Student: The target is a C_GCAxxG_C_C family protein from Desulfuromonadales.

Target sequence: MPESATVAEKAGMLFASGHNCTQAVFVATTGEEDPRILKMAEAFGGGIGGAKCLCGAVTGGVMALSIKDRGHLAARLVEEFKQNHRATCCAALSKSFRWNSREHRENCRRITQETAALTARLLQE

Starting binder: NRRALERVLRILERIAEALDRMFRYELEHSPGEGGVSEEEVRRAFRRVRAFVRELIREEERAIAA

Predicted structure:
Amino acid sequence: MPESATVAEKAGMLFASGHNCTQAVFVATTGEEDPRILKMAEAFGGGIGGAKCLCGAVTGGVMALSIKDRGHLAARLVEEFKQNHRATCCAALSKSFRWNSREHRENCRRITQETAALTARLLQE
Amino acid sequence: NRRALERVLRILERIAEALDRMFRYELEHSPGEGGVSEEEVRRAFRRVRAFVRELIREEERAIAA
Repeated sequence: MPESATVAEKAGMLFASGHNCTQAVFVATTGEEDPRILKMAEAFGGGIGGAKCLCGAVTGGVMALSIKDRGHLAARLVEEFKQNHRATCCAALSKSFRWNSREHRENCRRITQETAALTARLLQE
Repeated sequence: NRRALERVLRILERIAEALDRMFRYELEHSPGEGGVSEEEVRRAFRRVRAFVRELIREEERAIAA
């Protein structure tokens, strides 16, 4: 991965390489790759263990804020996500796409990239 | 190494607490979004929380060894 890649680009590449959206946002924004922590992050893929709700990308952002002493910004992350996407539930966010289709994955990749960028901005505050 | 294990434990605990708070807040404000049963989401979160607690216990055991 290029050293000059934006956080959004890093998250998109991680998602494309097989990370779920939670892992991709978390790793792209924090650089933390410990397998035990990533195993925890894995559990939130597909919307909380596959329940199709709550978006795993948002979850990854909350994880990142928490470990970087910005946990107080978690509510703001969720609110700004809702302003951009109008929902937090995977089923609602991907309503137009067949679950697990290529189009569904591409939509999740876009959301992952945008959420990583949003999270990175909040980490700088 | 004990320091590395303790670092991971602290991170896991902070993340678990933050996720509990976020989940409780969001589920109360967005139940049943997109046709997903609130009950099914709540059950799924309980399963994931149990898994996360087991990861924390594993780290605690590794530190004690």

Tutor: All the structures and binding outcomes we discuss are computed, not measured.

Student: The binder's F23 and F45 both touch the target's I48, and its L55 touches the target's K39 and M40. Would you expect F23Y, F45R and L55M to loosen its hold?

Tutor: Yes, the predicted hold loosens, and no reliable pose emerges. Putting polar groups against greasy I48 may be costly, but the three swaps can't be separated. The starting binder remains the parent sequence.

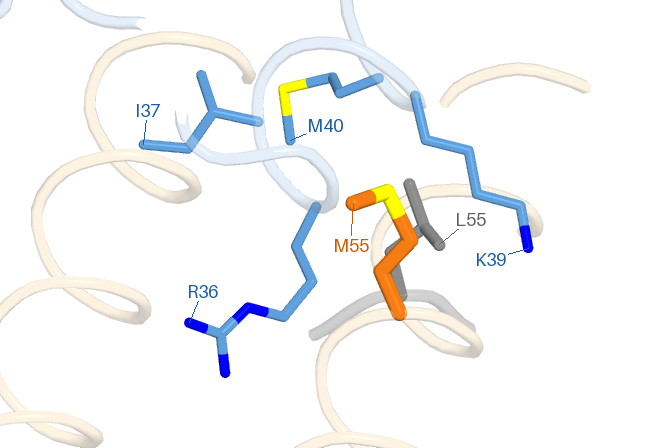
L55M laid onto the parent's pose near target R36, I37, K39 and M40, with the old side chain gray, the new one orange and target residues blue. Dashes in these pictures mark polar contacts in a single prediction; only those that persist from model to model count as bonds in the text.

Student: Binder Y25 has no steady contact, while V48 rests on the target's A43, F44 and I48. What would you expect from Y25I with V48P?

Tutor: Expect weaker binding, likely, so neither is kept. The model can't place this candidate with confidence. Proline can bend a helix, but that is only a guess at the cause.

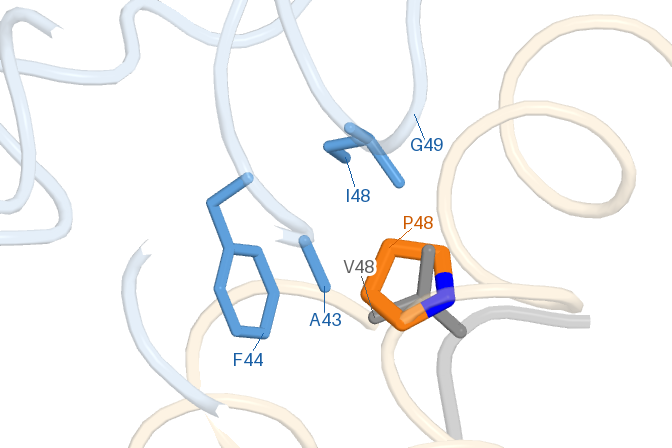
V48P laid onto the parent's pose near target A43, F44 and I48.

Student: Binder L12 touches the target's I37 and M40, A18 grazes V62 and S66, and E59 forms a salt bridge with R36. With L12F, A18V and E59D, does it hold on any differently?

Tutor: Yes, it is predicted to lose hold, and its placement is uncertain. The larger side chains may crowd the interface, or the shorter aspartate may fall short of R36. The parent sequence stands.

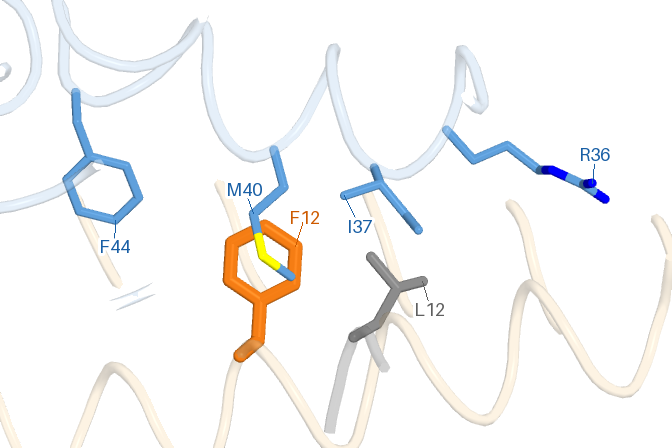
L12F laid onto the parent's pose near target R36, I37 and M40.

Student: Binder E26 touches the target's L54 and V78 and pairs with K82. What does E26A do to affinity when combined with Y25I, at the idle position, and V48P, facing target A43, F44 and I48?

Tutor: It raises predicted affinity greatly, and this becomes the parent sequence. I25 meets the target's L54, A74 and V78, A26 keeps L54, and P48 rests on F44. The other two swaps lost ground without E26A, so it makes the difference in this combination. Perhaps trimming the glutamate lets the first helix settle against a hydrophobic patch, which outweighs its salt bridge.

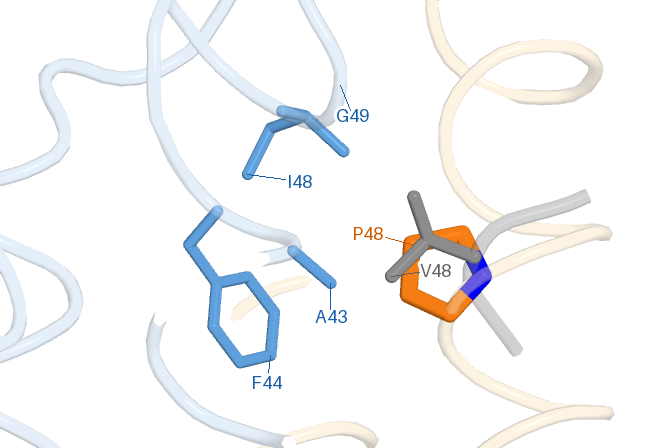
V48P beside target A43, F44 and I48.

Student: Binder I11 touches the target's E32 and I37, and A44 touches I48. Would you expect I11W and A44W to loosen the hold?

Tutor: Yes, it loosens in the model, so both are dropped. W11 trades target I37 for I67, and W44 adds A51 and C53. But binder R7 loses its salt bridge to E32, and I25 leaves L54. The big rings may disturb the fit elsewhere.

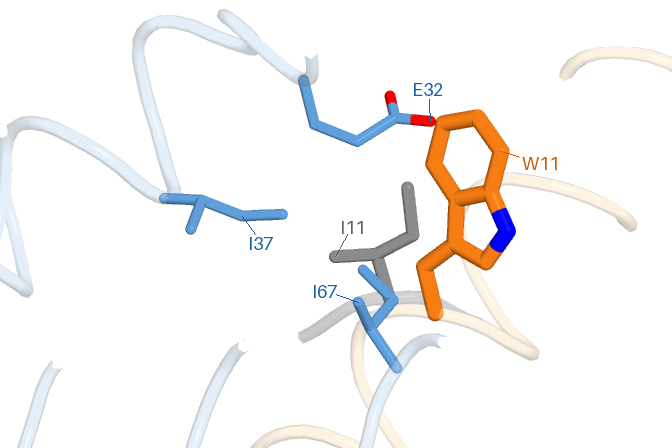
I11W beside target E32, I37 and I67.

Student: Binder H29 lies against the target's V78 and T88 and hydrogen-bonds to E79 and K82, while A44 touches I48. What would you expect from H29M and A44V?

Tutor: Expect much weaker binding, so the parent sequence stays. V44 still touches target I48, but M29 reaches only L54. Methionine can't replace histidine's hydrogen bonds, which plausibly contributes, though H29M isn't tested alone.

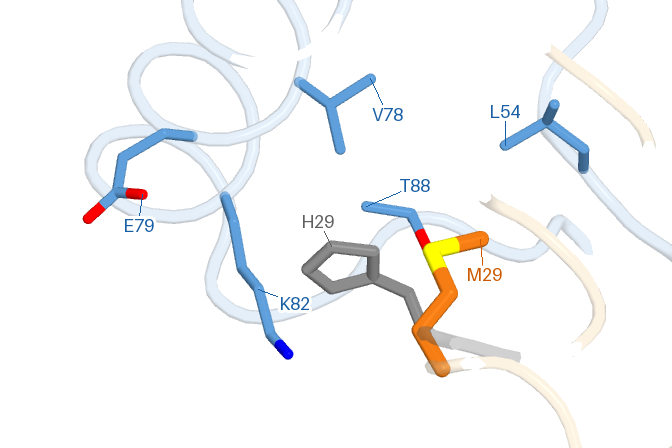
H29M amid target L54, V78, E79, K82 and T88.

Student: V36, in the binder's loop, grazes the target's K52, C53, C89 and A91, and A44 sits on I48. With V36Y and A44I, does it hold on any differently?

Tutor: Yes, the computed hold weakens, and neither is kept. Y36 hydrogen-bonds to the target's G49 backbone and lies against K52 and C53, while I44 touches I48 and G49. Meanwhile binder E33 stops resting on C89, and P48 on F44, so the local gains may cost better contacts.

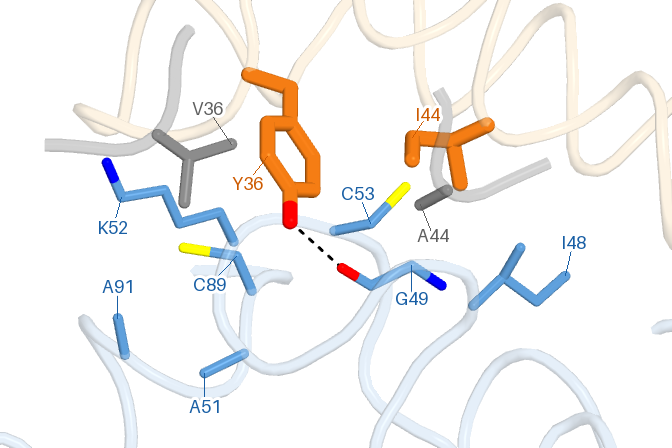
V36Y and A44I near target I48, G49, K52, C53 and C89.

Student: Binder M22 nestles among the target's F44, T59, V62 and M63. H29 bonds to E79 and K82, and E33 pairs with K82 and hydrogen-bonds to T88 and C89. What do M22E, H29D and E33D do to affinity?

Tutor: They lower predicted affinity sharply, leaving no dependable pose. A charge in the greasy site at 22 is probably costly, and aspartates may be too short for the polar network. We keep the parent sequence.

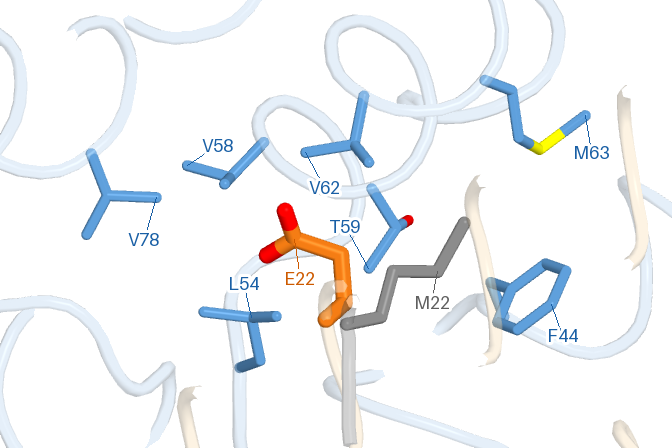
M22E laid onto the parent's pose near target F44, T59, V62 and M63.

Student: Binder A18 touches the target's V62 and M63, and E40 just brushes C53. Would you expect A18P and E40R to loosen the hold?

Tutor: Yes, the modelled hold loosens, so both go. P18 touches target M63 and S66, and R40 hydrogen-bonds to A51's backbone, but binder H29 loses its bond to K82. A mid-helix proline may distort this stretch.

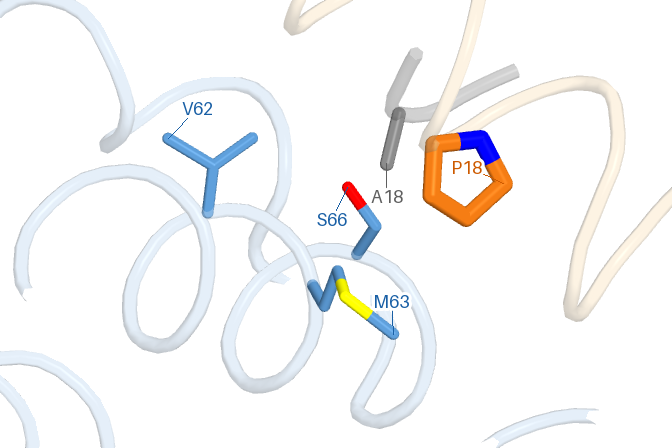
A18P beside target V62, M63 and S66.

Student: Binder I15 touches the target's M40 and M63, A26 touches L54, and H29 bonds to E79 and K82. What would you expect from I15M, A26K and H29K?

Tutor: Expect far weaker binding, with no trustworthy pose. Two lysines near the target's K82 could be repelled, and position 26 may have little room. The parent sequence is unchanged.

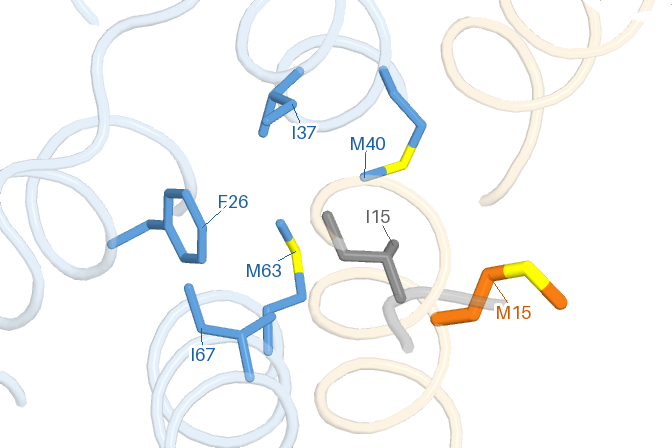
I15M laid onto the parent's pose near target F26, M40 and M63.

Student: Binder R7 pairs with the target's E32, A18 touches V62 and M63, and E33 binds K82, T88 and C89. With R7F, A18Q and E33M, does it hold on any differently?

Tutor: Yes, it is predicted to lose much of its hold, and the model finds no convincing placement. The swaps remove two charged partners and put a polar group against a greasy surface, any of which could matter. None carries forward.

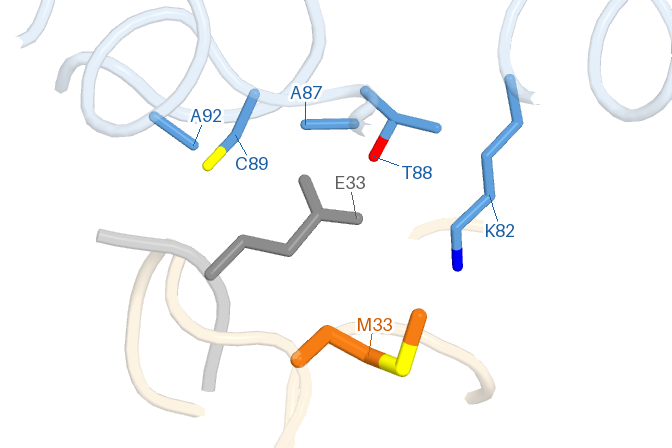
E33M laid onto the parent's pose near target K82, T88 and C89.

Student: What about R7L and H29A, where R7 pairs with the target's E32 and H29 bonds to E79 and K82? What do they do to affinity?

Tutor: They lower it in the prediction, so the parent sequence stays. L7 finds no steady partner, and A29 only skims target T88. Losing polar contacts at both ends of the helix is a likely explanation.

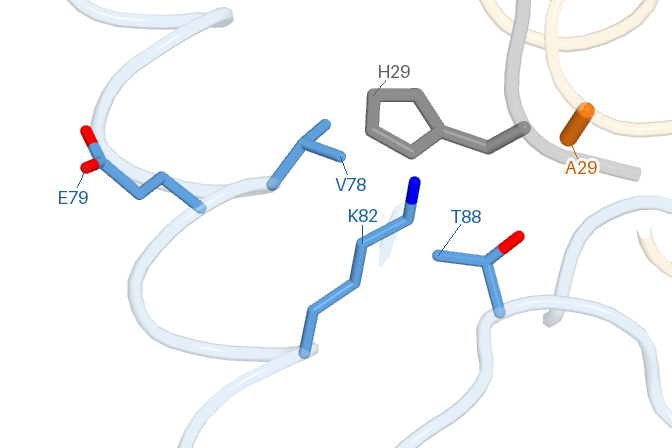
H29A near target V78, E79, K82 and T88.

Student: Binder V8 touches the target's D34 and R36, V41 grazes C53, and V52 touches M40. Would you expect V8Y, V41L and V52Y to loosen the hold?

Tutor: Yes, it is computed to loosen, and all are dropped. Y8 reaches target R36, I37 and M40, L41 meets C53, and Y52 bonds to M40's backbone and touches F44. However, binder I15 leaves M40 and M22 leaves F44, so the tyrosines may displace existing packing.

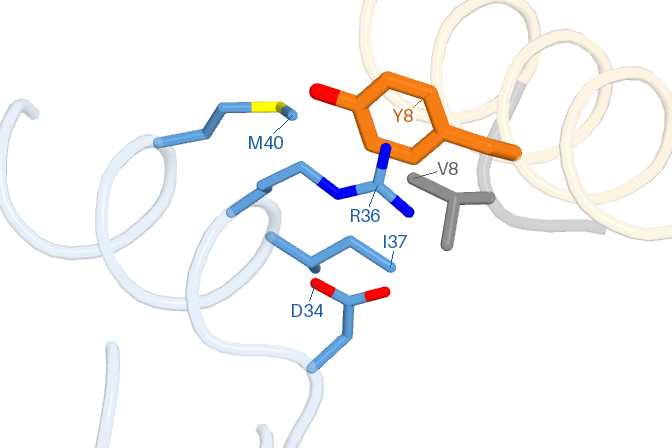
V8Y beside target D34, R36, I37 and M40.

Student: Binder S30 skims the target's L54, T88 and C89, F45 sits on I48, and L55 on M40. What would you expect from S30I, F45V and L55W?

Tutor: Expect weaker binding, probably, so we keep the parent sequence. I30 meets target C53 and W55 shifts to R36, while V45 hardly reaches I48 and binder A26 loses L54. Thinner cover on those hydrophobic residues may be the cost.

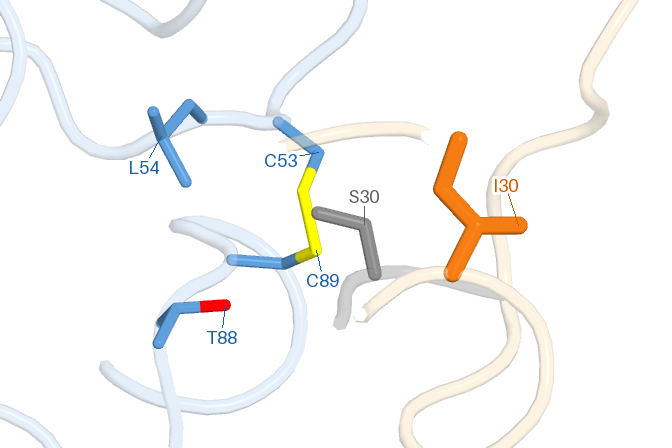
S30I near target C53, L54, T88 and C89.

Student: Binder L12 now only brushes the target's I37, and M22 touches F44, T59, V62 and M63. With L12Y and M22I, does it hold on any differently?

Tutor: Yes, it is predicted to hold on better, giving a new parent sequence. Y12 lies against target D34 and I37 and hydrogen-bonds to D34. I22 keeps just T59 and V62, while binder L19 gains M40. Tyrosine seems suited to this partly polar edge, though the credit can't be divided.

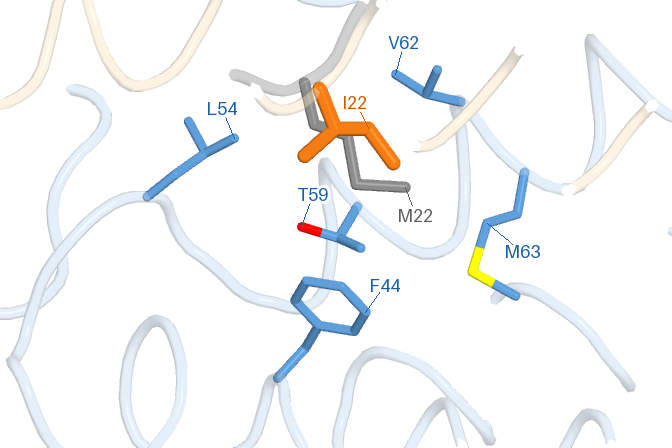
M22I amid target F44, T59, V62 and M63.

Student: Binder G32 has no steady contact, and A44 touches the target's I48. What do G32E and A44L do to affinity?

Tutor: They raise predicted affinity, and both join the parent sequence. L44 covers target I48 and A51, while the binder's E32 finds no steady partner. Leucine may fill this spot well, but other large residues here came in losing candidates with different companions, so size alone is no explanation.

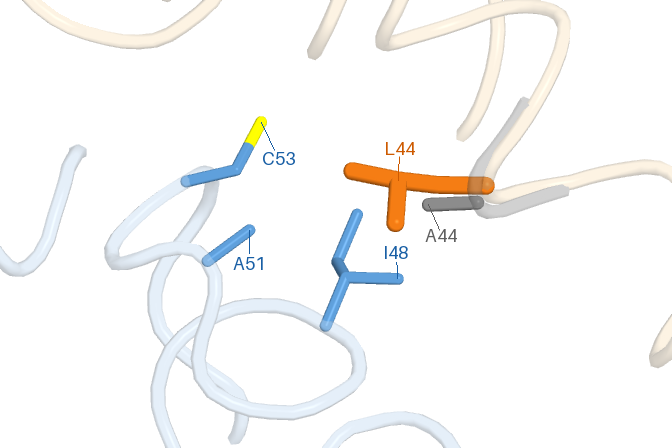
A44L beside target I48, A51 and C53.

Student: Binder I22 touches the target's T59 and V62, and L44 touches I48 and A51. Would you expect I22Y and L44F to loosen the hold?

Tutor: Yes, it loosens greatly in the model, so neither stays. The pose shifts, with Y22 moving to target L54 and V78, and the new phenylalanine meeting target F44, I48 and L54. Binder Y12 loses D34. The rings may be too bulky for the earlier fit.

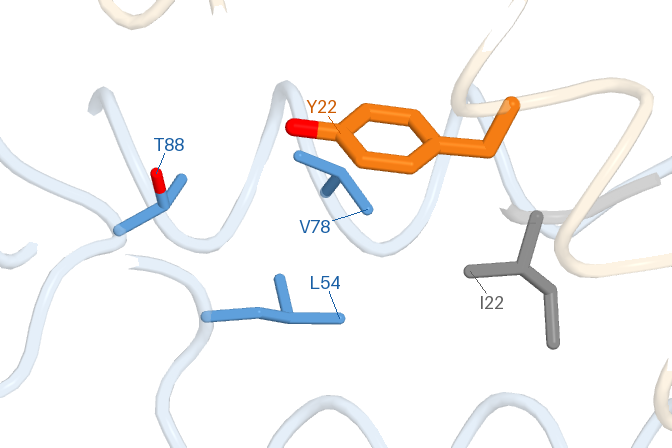
I22Y near target L54, V78 and T88, with the old binder laid onto the new pose.

Student: Binder Y12 bonds to the target's D34, I22 touches T59 and V62, and L44 covers I48 and A51. What would you expect from reverting them with Y12L, I22M and L44A?

Tutor: Expect much weaker binding. M22 touches more of the target, including F44, L54 and M63, but L12 only grazes I37 and A44 keeps just I48. Binder L19 also loses M40. G32E is still present, so it apparently can't sustain the gains without these three residues. The parent sequence stays.

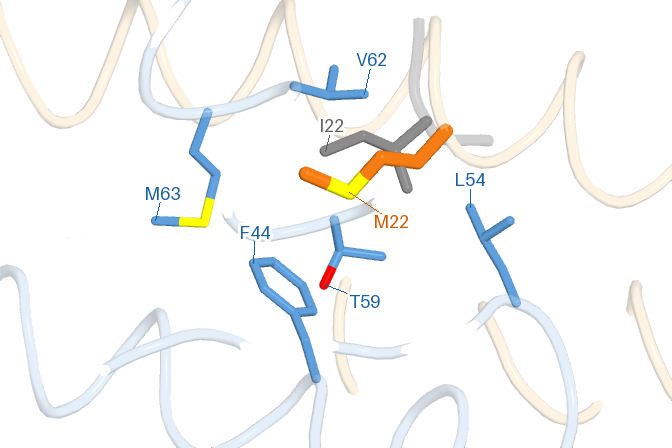
I22M amid target F44, L54, T59, V62 and M63.

Student: Which design comes out best overall?

Tutor: The one carrying L12Y, M22I, Y25I, E26A, G32E, A44L and V48P. It is predicted to bind far better than the start, with a confidently modelled interface.

Final binder: NRRALERVLRIYERIAEALDRIFRIALEHSPEEGGVSEEEVRRLFRRPRAFVRELIREEERAIAA

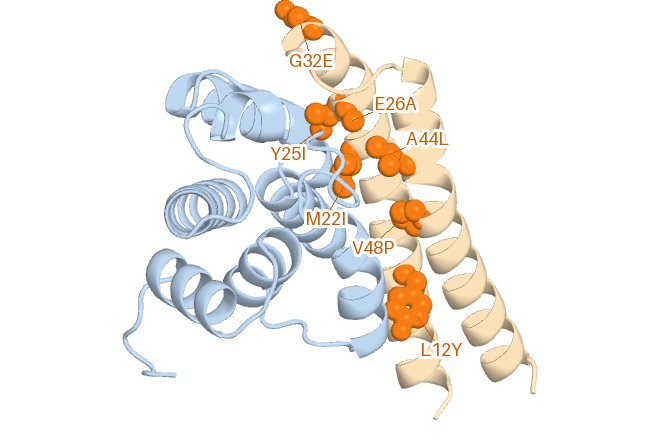
The whole final complex, with the target pale blue, the binder pale orange and side chains that differ from the start as orange spheres.

Student: So what does this target want from a binder?

Tutor: The predictions favor a first helix with moderately sized hydrophobic side chains. Binder I15, L19 and I22 cover the target's I37, M40, F44, T59, V62 and M63, and I25 covers L54 and V78, with small alanines at 18 and 26. On the second helix, L44 and F45 cover target I48, while P48, F51 and V52 gather around M40.

They also favor polar partners at the edges: binder Y12 for target D34, R14 for S66 and D69, H29 and E33 for K82 and T88, and E59 for R36.

They disfavor replacing H29 or E33, putting charge or an aromatic ring at 22, and adding bulk merely to touch more of the target. Because the swaps come in groups, these are tendencies rather than rules for single positions.